The starting design was an antibody Fv that sat against a PqqD family protein from Rhodobacterales, mainly through its CDR-H3 loop.

Target: MKLSLHDIIEKREHQLEADIGPETLMMRVESGHYFSVEETGQAIWRSIEGSTSVSGIIDLLLAEYDVDRGICEVQTMSFLNDLLDHGLIIRVGTNETLSGSGE

Starting design: VH: QVQLVQSGAEVKKPGASVKLSCKASGFTGKRRIISWVRQAPGQGLEWMGEILPRDGETNYAQKFQGRVTITADTSTSTAYMELSSLRSEDTAVYYCARVMNIPNFYGRFHFYALFGSWGQGTLVTVSS VL: DIQMTQSPSSLSASVGDKVTITCHASQGISNYLAWYQQKPGKAPKPLIYAASNLLSGVPSRFSGGGSGADYTLTISSLQPEDFATYYCQQDYDYPYTFGQGTKVEIK

Structure prediction before any mutation:
């Protein structure tokens, strides 16, 4: 299930991480599968400390990069969903506020 | 929404210099890169160089190295491009453009650079 | 410098036609490729970044593709408002360079 802007995420337990040159390698201990990120991906990975909101990550990027919010959202959500699909992060909640009669 | 407003048209003689301005508004973020791109009549687009106003870092196309100077005044959100030793082949419309930094989480570089917003262009005519 | 070569230099097509413009880079550019549309007397307008990502507000009849050194811009069903010159541009390495342009005329 794909993330939304209102989701709260955390790093999944039982991972090994190592910085090798410009990359961070993350490995699921149980499966031996690994994932590699550089630069902005490293910065996002490091910014996930405990329970972290998806919208909060996007706000951090918008403060640093000169990019339109819509573009930043699409690219960041794609990356976070890739981390989710590889089991490197988990959804632990949502702070979604329903509005109107139907959501 | 980013708006870039450029200074007016210029007529110059060969050997002179021209300094164009580009006032930017409406964009945020710390990597506020402004590029200068020119287009000779009936010709294509040619990147000249850019500046990161925060620290004054510049990159110039080799073709213009030594003749182009790009500067910025962060207090007025204005970038400037000065081209010296003008020749008739420098007759062109000169554009400034905001370089949008689109995060690239997987790549060798940390962003894609897209000319997301352009000024209206300034015609510089170099003639005797 | 990375040279960008577009083909064709110009074309005439009818409303409803499929139009394909190609862009060849002198080396691989790993999808660091944008497409721009320029109408007479106007500044260029971005259409596509990272080879295939459409900007908001760009009609879905526009699409980008390719990889390595060879890229395409496709207009699936040409409309009268698509009369313009189209440029590819690499953002892989300095200096940023543009293709020479492809002028699309509608009959």
């Amino acid at each position: 299930m794909k993330l939304s802007l209102h989701d709260i995420i955390e790093k999944r337990e039982h991972q090994l991480e190592a910085d090798i040159g410009p990359e961070t390698l993350m490995m699921r201990v149980e499966s031996g599968h690994y994932f590699s990120v550089e630069e902005t991906g490293q910065a996002i990975w490091r910014s996930i400390e405990g329970s972290t909101s998806v919208s909060g990550i996007i706000d951090l990027l918008l403060a640093e990069y000169d990019v339109d919010r819509g573009i930043c959202e699409v690219q960041t959500m794609s990356f976070l969903n890739d981390l989710l699909d590889h089991g490197l992060i988990i959804r632990v909640g949502t702070n979604e506020t329903l509005s109107g009669s139907g959501e | 929404q980013v708006q870039l407003v450029q200074s007016g048209a210029e007529v110059k003689k060969p050997g002179a210099s021209v300094k164009l301005s580009c006032k930017a508004s409406g964009f945020t973020g710390k990597r506020r890169i402004i590029s200068w791109v020119r287009q000779a009549p009936g010709q294509g687009l040619e990147w000249m160089g850019e500046i990161l106003p925060r620290d004054g870092e510049t990159n110039y196309a080799q073709k213009f190295q030594g003749r182009v100077t790009i500067t910025a005044d962060t207090s007025t959100s204005t970038a400037y491009m000065e081209l010296s030793s003008l020749r008739s082949e420098d007759t062109a419309v000169y554009y400034c453009a905001r370089v949008m930094n689109i995060p690239n989480f997987y790549g060798r570089f940390h962003f894609y650079a897209l000319f997301g917003s352009w000024g209206q262009g300034t015609l510089v005519t170099v003639s005797s | 410098d990375i040279q960008m070569t577009q083909s064709p230099s110009s074309l005439s097509a009818s409303v409803g036609d499929k139009v394909t413009i190609t862009c060849h880079a002198s080396q691989g550019i790993s999808n660091y490729l944008a497409w721009y549309q320029q109408k007479p007397g106007k500044a260029p307008k971005p259409l596509i970044y990272a080879a295939s990502n459409l900007l908001s507000g760009v009609p879905s009849r526009f699409s980008g593709g390719g990889s390595g050194a060879d890229y395409t811009l496709t207009i699936s069903s040409l409309q009268p408002e698509d009369f313009a010159t189209y440029y590819c541009q690499q953002d892989y390495d300095y200096p940023y360079t543009f293709g020479q342009g492809t002028k699309v005329e509608i009959k």

All structures were computed, and every effect on binding was inferred from those models rather than measured. Numbering runs sequentially along each chain.

Heavy-chain Phe105 lay among the target's helical residues Thr40, Gly41, Ile44, Leu61, Gln75, Thr76 and Phe79. Heavy-chain Arg98 formed salt bridges with Asp66 and Asp68 in a target loop, while light-chain Tyr49 met target Ile71 and Gln75. Each variant was built on the best design so far, the incumbent, and compared with it.

## Variant 1

Changing heavy-chain Met100 to Ile and His110 to Lys, both in CDR-H3, left predicted binding about level, and neither was kept. Methionine had touched target Val67, Asp68 and Ile71, whereas the shorter, branched isoleucine reached only Val67. Lysine preserved histidine's packing against target Glu39 and its backbone hydrogen bond to Thr40.

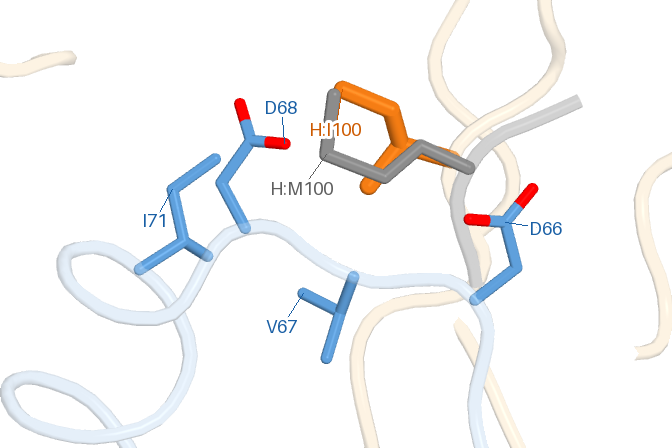
Heavy-chain Met100 to Ile, with the old side chain gray, the new one orange, and target Asp66, Val67, Asp68 and Ile71 blue. Throughout, dashed lines are the polar contacts of just the one model drawn; the description keeps to bonds found in a majority of the models.

## Variant 2

Heavy-chain Arg31 to Lys in CDR-H1 and Pro53 to Ile in CDR-H2 made no clear predicted difference, so the incumbent stayed. Lys31 added packing against target Tyr65 and retained the bond to Glu64, which ran between backbones and needed no arginine. Position 53 had no stable target contact either way.

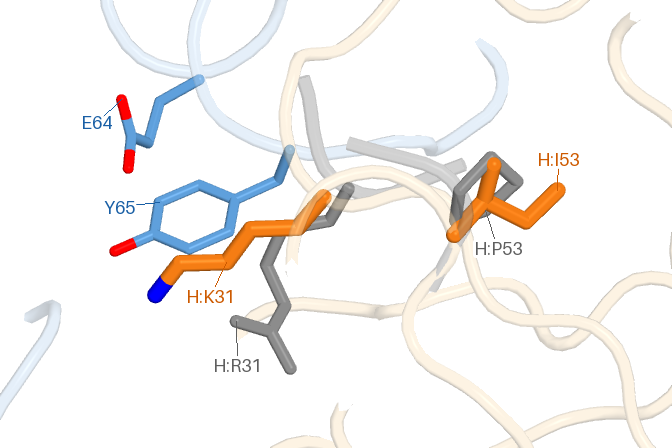
Heavy-chain Arg31 to Lys and Pro53 to Ile, with target Glu64 and Tyr65.

## Variant 3

With heavy-chain Arg31 to Phe and Arg108 to Asn, the modelled interaction weakened. Arg31 had bonded to the backbone of target Glu64, and Arg108 in CDR-H3 had grazed Glu38 and Glu39. Removing positive charges near these acids may have hurt, but the variant could not be placed reliably.

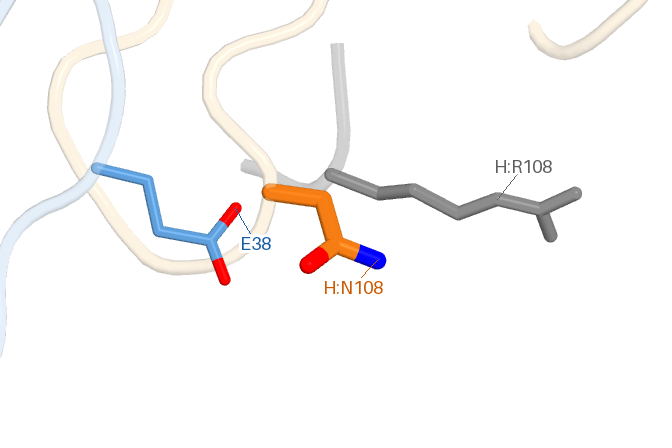
Heavy-chain Arg108 to Asn, with target Glu38.

## Variant 4

Heavy-chain Lys30 to Trp and light-chain Tyr49 to Ala gave a predicted loss. Lys30 in CDR-H1 had only brushed target Ala63 and Glu64, while the framework tyrosine had packed against Ile71 and hydrogen-bonded to Gln75. Alanine offers neither ring nor hydroxyl, though the uncertain pose left either substitution suspect.

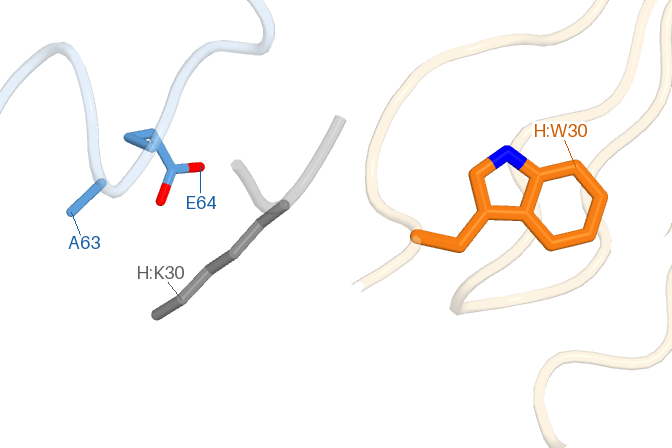
Heavy-chain Lys30 to Trp, laid onto the earlier pose, with target Ala63 and Glu64.

## Variant 5

Predicted binding fell when heavy-chain Arg32 went to His and Tyr106 to Ser. Arg32 in CDR-H1 had scarcely reached target Asp66. Tyr106 in CDR-H3 had rested against target Phe35 and Phe79 and hydrogen-bonded to Asp82. Serine is probably too small to do the same, but no dependable structure showed whether that mattered.

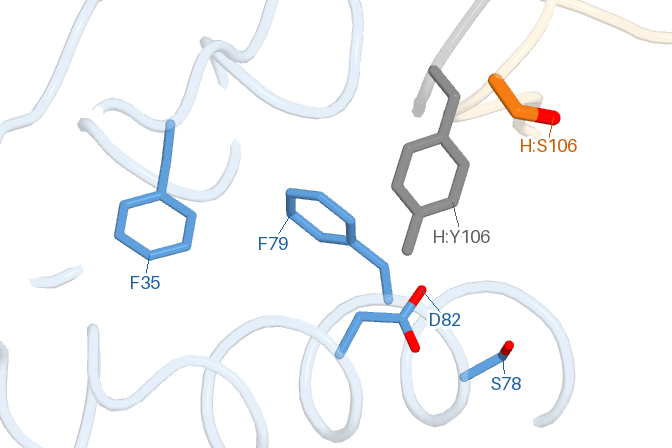
Heavy-chain Tyr106 to Ser, with target Phe35, Ser78, Phe79 and Asp82.

## Variant 6

Heavy-chain Arg32 to Phe and Met100 to Lys weakened the modelled interaction. The pair removed a charge near target Asp66 and introduced one where methionine had covered the nonpolar Val67 and Ile71. Burying lysine could be costly even with target Asp68 nearby, although the new arrangement was unresolved.

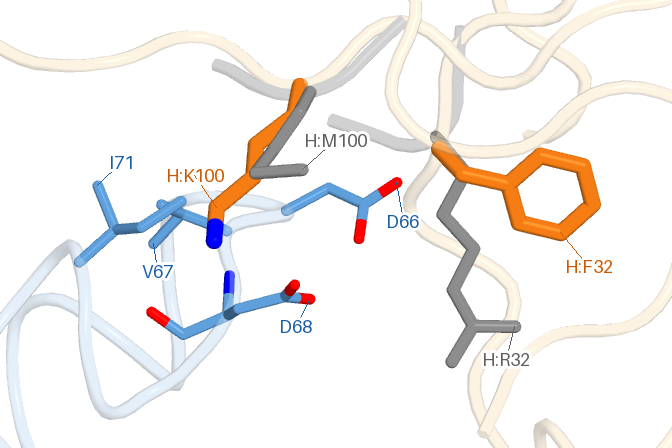
Heavy-chain Met100 to Lys and Arg32 to Phe, laid onto the earlier pose, with target Asp66, Val67, Asp68 and Ile71.

## Variant 7

Heavy-chain Pro53 to Leu, Asn101 to Gln and His110 to Lys produced a predicted gain and were carried forward. Leu53 made no lasting target contact. Gln101 in CDR-H3 kept the packing against target Tyr65 and the backbone bond to Asp66, and Lys110 still met Glu39 and Thr40.

Elsewhere, heavy-chain Lys30 gained a backbone bond to target Ala63, and heavy-chain Arg31 packed against Glu64. CDR-H1 may thus have settled closer, but this variant alone could not assign the credit.

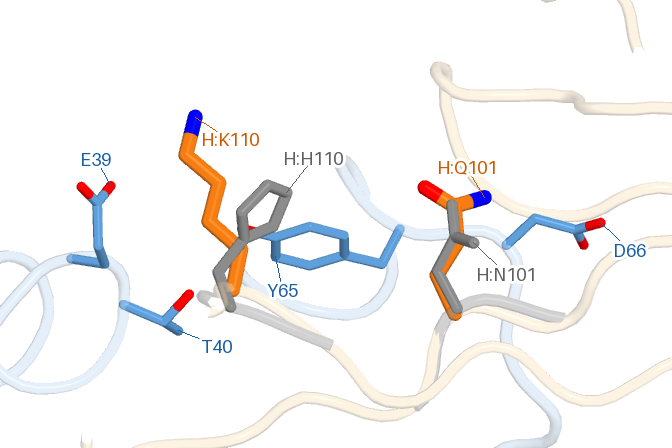
Heavy-chain Asn101 to Gln and His110 to Lys, with target Glu39, Thr40, Tyr65 and Asp66.

## Variant 8

On its own, heavy-chain Pro103 to Arg caused a large predicted loss. Proline had packed against target Val67, and its ring restricts the backbone, so it may have helped shape CDR-H3. A long, charged arginine would probably serve neither role, and the variant found no convincing pose.

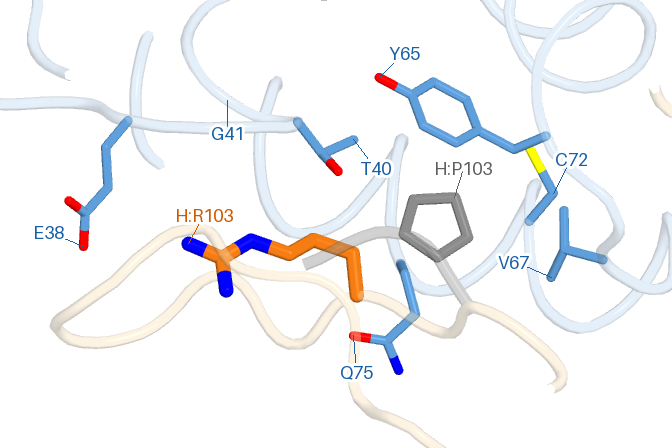
Heavy-chain Pro103 to Arg, with target residues including Thr40, Tyr65, Val67 and Gln75.

## Variant 9

Combining heavy-chain Gly29 to Phe, Arg98 to Asn and Phe105 to Thr made the modelled interaction far weaker. Gly29 in CDR-H1 had skimmed target Leu62 through Asp66. Neutral asparagine cannot reproduce Arg98's salt bridges, and threonine has much less surface than Phe105 for packing among the helices. Either is a plausible cause, though the new contacts could not be established.

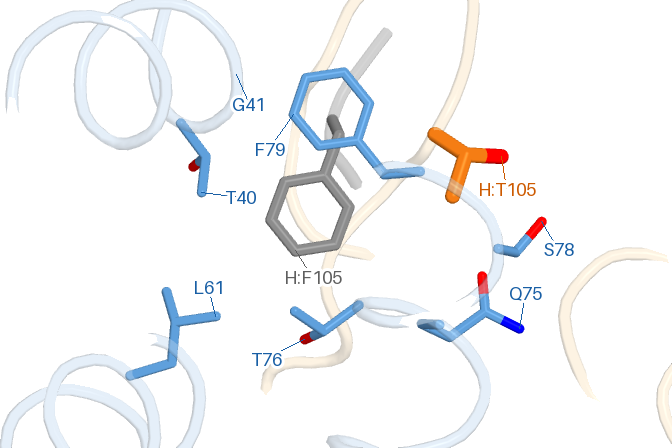
Heavy-chain Phe105 to Thr, laid onto the earlier pose, with target residues including Thr40, Leu61, Gln75 and Phe79.

## Variant 10

Heavy-chain Lys30 to Asn and Tyr106 to His, with light-chain Tyr49 to Val, brought a large predicted loss. Lys30 had bonded to target Ala63 and Glu64 through its backbone, as asparagine also could. The tyrosines had used their side chains, so losing their packing and their bonds to target Asp82 and Gln75 seemed a likelier cause. The pose was too doubtful to confirm it.

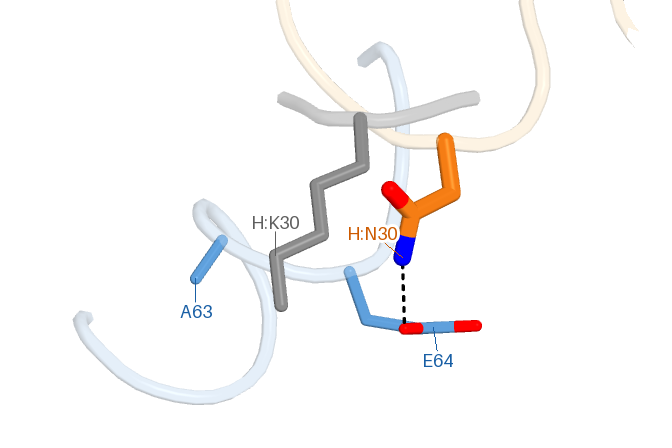
Heavy-chain Lys30 to Asn, with target Ala63 and Glu64.

## Variant 11

After heavy-chain Phe105 to Tyr and Tyr106 to Phe, the modelled interaction was weaker. Tyr105 held on to target Gln75 and Phe79 but lost Thr40, Gly41, Ile44, Leu61 and Thr76. Phe106 gave up the bond to target Asp82 and only grazed Ser78 and Phe79. A hydroxyl at 105 may have fitted the largely nonpolar pocket poorly, displacing both rings.

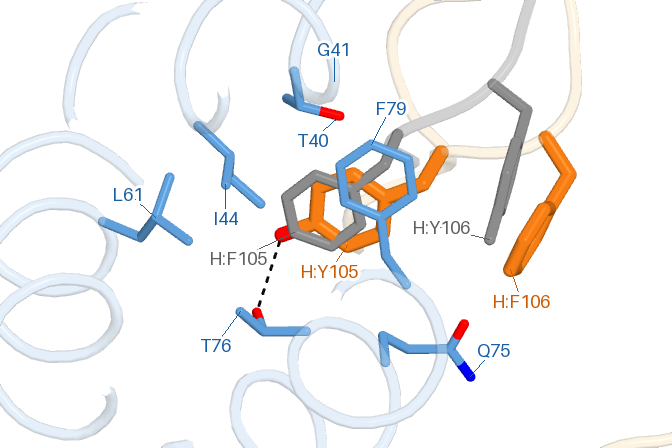
Heavy-chain Phe105 to Tyr and Tyr106 to Phe, with target residues including Ile44, Leu61, Gln75 and Phe79.

## Variant 12

Heavy-chain Gly29 to Val and light-chain Tyr49 to Val sharply reduced predicted binding. Valine might have constrained the backbone at 29, and at 49 its side chain could not hydrogen-bond to target Gln75. No reliable pose emerged. Tyr49 replacements had repeatedly accompanied losses, though always alongside other substitutions.

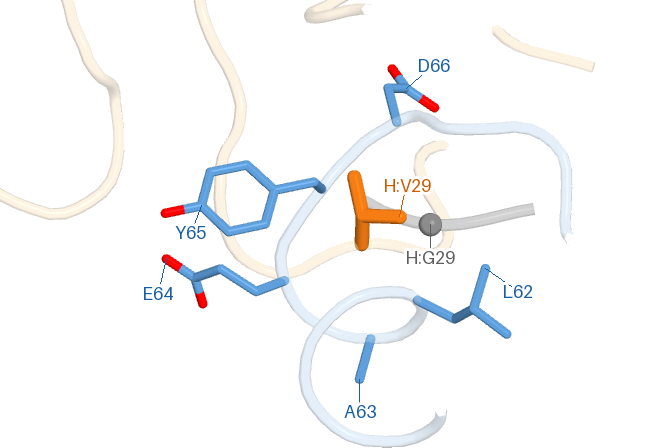
Heavy-chain Gly29 to Val, with target Leu62 through Asp66.

## Variant 13

Heavy-chain Arg54 to Lys in CDR-H2 and Phe109 to His in CDR-H3 yielded a large predicted gain, making this the incumbent. Arg54 had brushed target Glu64, but neither new residue touched the target consistently. Heavy-chain Phe111 gained packing against target Tyr65, while heavy-chain Ile102 lost its contact with Gln75. These small shifts did not explain the size of the gain.

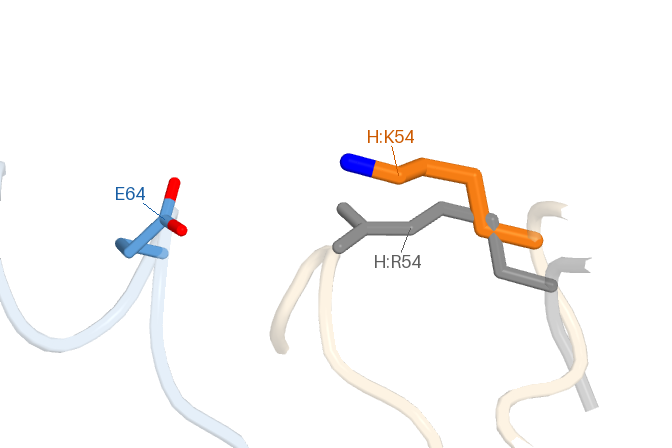
Heavy-chain Arg54 to Lys, with target Glu64.

## Variant 14

Light-chain Tyr32 to Leu, in CDR-L1, strengthened the modelled interaction and was kept. Neither side chain made steady contact with the target, but heavy-chain Pro103 now packed against target Leu61. The effect was presumably indirect, perhaps through the seating of CDR-H3.

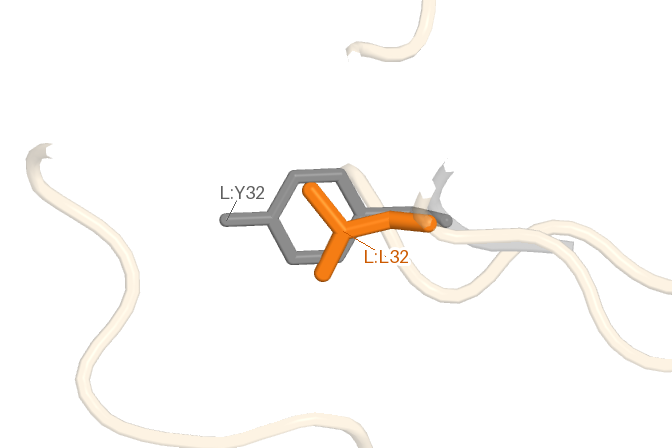
Light-chain Tyr32 to Leu, with no target residue near enough to draw.

## Variant 15

Heavy-chain Ile102 to His, Phe105 to Ala and Arg108 to Asn led to a large predicted loss. His102 traded target Ile71 for Cys72, Gln75 and Thr76, hydrogen-bonding to the last. Ala105 retained only target Phe79, and Asn108 lost arginine's packing against Glu38. The histidine's new contacts apparently could not make up for what was removed, most conspicuously the Phe105 ring.

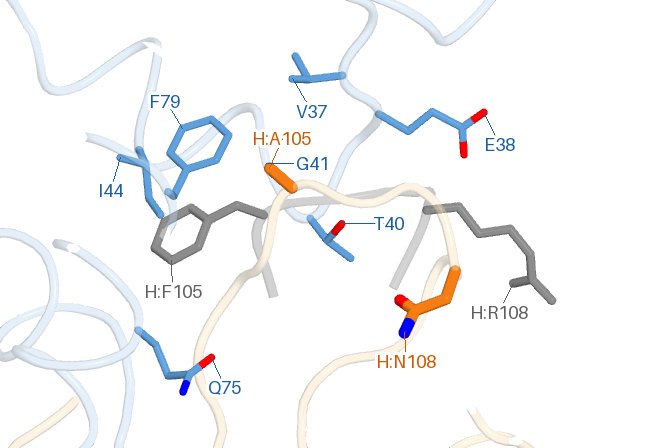
Heavy-chain Phe105 to Ala and Arg108 to Asn, with target residues including Glu38, Thr40, Ile44 and Phe79.

## Variant 16

In CDR-H1, heavy-chain Phe27 to Tyr, Thr28 to Tyr and Gly29 to Trp left predicted binding essentially unchanged and were not adopted. Tyr27 added a hydrogen bond to the existing packing against target Asp66, while positions 28 and 29 lost their glancing contacts. Tolerance of tryptophan suggested that bulk at 29 did not by itself explain the earlier losses.

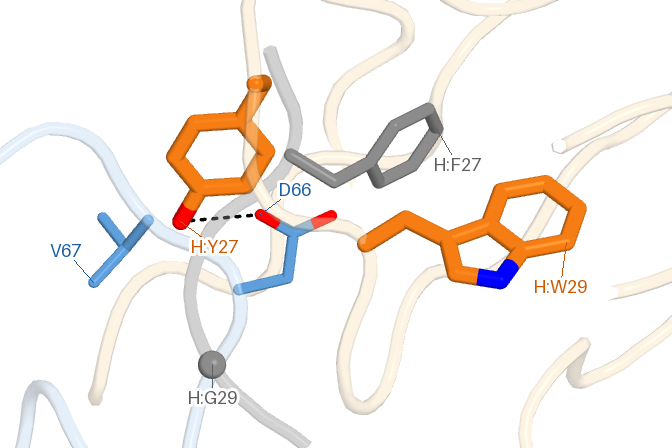
Heavy-chain Gly29 to Trp and Phe27 to Tyr, with the old binder laid onto the new pose beside target Asp66 and Val67.

## Variant 17

With heavy-chain Phe27 to Trp and Tyr106 to Asp, the modelled interaction held about steady and the incumbent remained. Trp27 kept the packing against target Asp66 and added a hydrogen bond, while Asp106 lost the tyrosine's contacts with Phe35, Phe79 and Asp82. Either Tyr106 mattered less than its contacts implied, or Trp27 compensated.

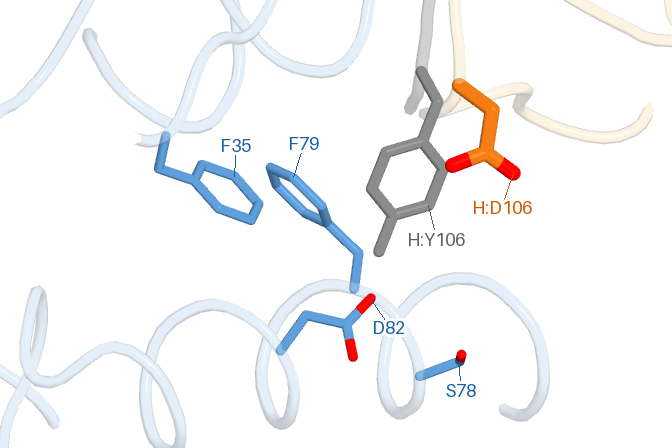
Heavy-chain Tyr106 to Asp, with target Phe35, Ser78, Phe79 and Asp82.

## Variant 18

Returning heavy-chain Lys110 to His resulted in a predicted loss. Histidine kept the contacts with target Glu39 and Thr40 and even added a hydrogen bond to Glu39, so contacts did not explain the outcome. Lysine's full positive charge may suit this acidic patch better. If so, the accompanying Met100 to Ile may have masked that benefit in variant 1.

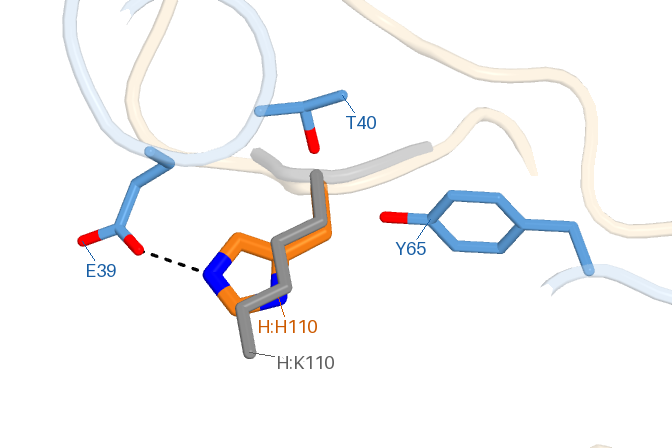
Heavy-chain Lys110 to His, with target Glu39, Thr40 and Tyr65.

## The resulting design

Variant 14 was the best overall, with a confidently modelled interface and a large predicted gain over the start. It carried heavy-chain Pro53 to Leu, Arg54 to Lys, Asn101 to Gln, Phe109 to His and His110 to Lys, plus light-chain Tyr32 to Leu.

Final design: VH: QVQLVQSGAEVKKPGASVKLSCKASGFTGKRRIISWVRQAPGQGLEWMGEILLKDGETNYAQKFQGRVTITADTSTSTAYMELSSLRSEDTAVYYCARVMQIPNFYGRHKFYALFGSWGQGTLVTVSS VL: DIQMTQSPSSLSASVGDKVTITCHASQGISNLLAWYQQKPGKAPKPLIYAASNLLSGVPSRFSGGGSGADYTLTISSLQPEDFATYYCQQDYDYPYTFGQGTKVEIK

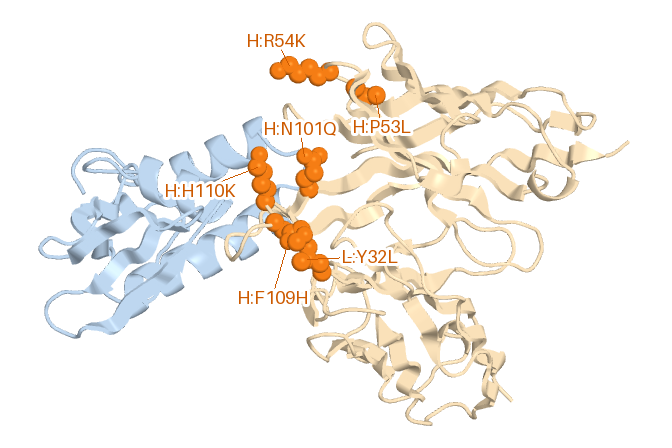
The final complex, with the target pale blue, the binder pale orange and the substituted side chains as orange spheres.

## What the predictions favor

The predictions favor a CDR-H3 with a nonpolar core flanked by positive charge. In the heavy chain, that means Phe105 among the target's helices, compact Pro103 against Leu61 and Val67, and Met100 and Ile102 over Ile71. Around them, heavy-chain Arg98 pairs with target Asp66 and Asp68, and heavy-chain Lys110 sits by Glu39. Heavy-chain positions 30, 31 and 101 bond to the target's backbone through their own, while light-chain Tyr49 supplies a ring and hydroxyl for target Ile71 and Gln75. Of these preferences, only Pro103 and Lys110 were tested alone.

The models argue against arginine at heavy-chain 103 and, less directly, against shrinking or hydroxylating Phe105, removing positive charges near the target's acids, or shortening light-chain Tyr49. Heavy-chain positions 27 to 29 appear more tolerant, as does 106 in some settings. Extra hydrogen bonds did not ensure a predicted gain, whereas changes away from direct contact could deliver one: the predictions favor light-chain Leu32, and heavy-chain Lys54 together with His109.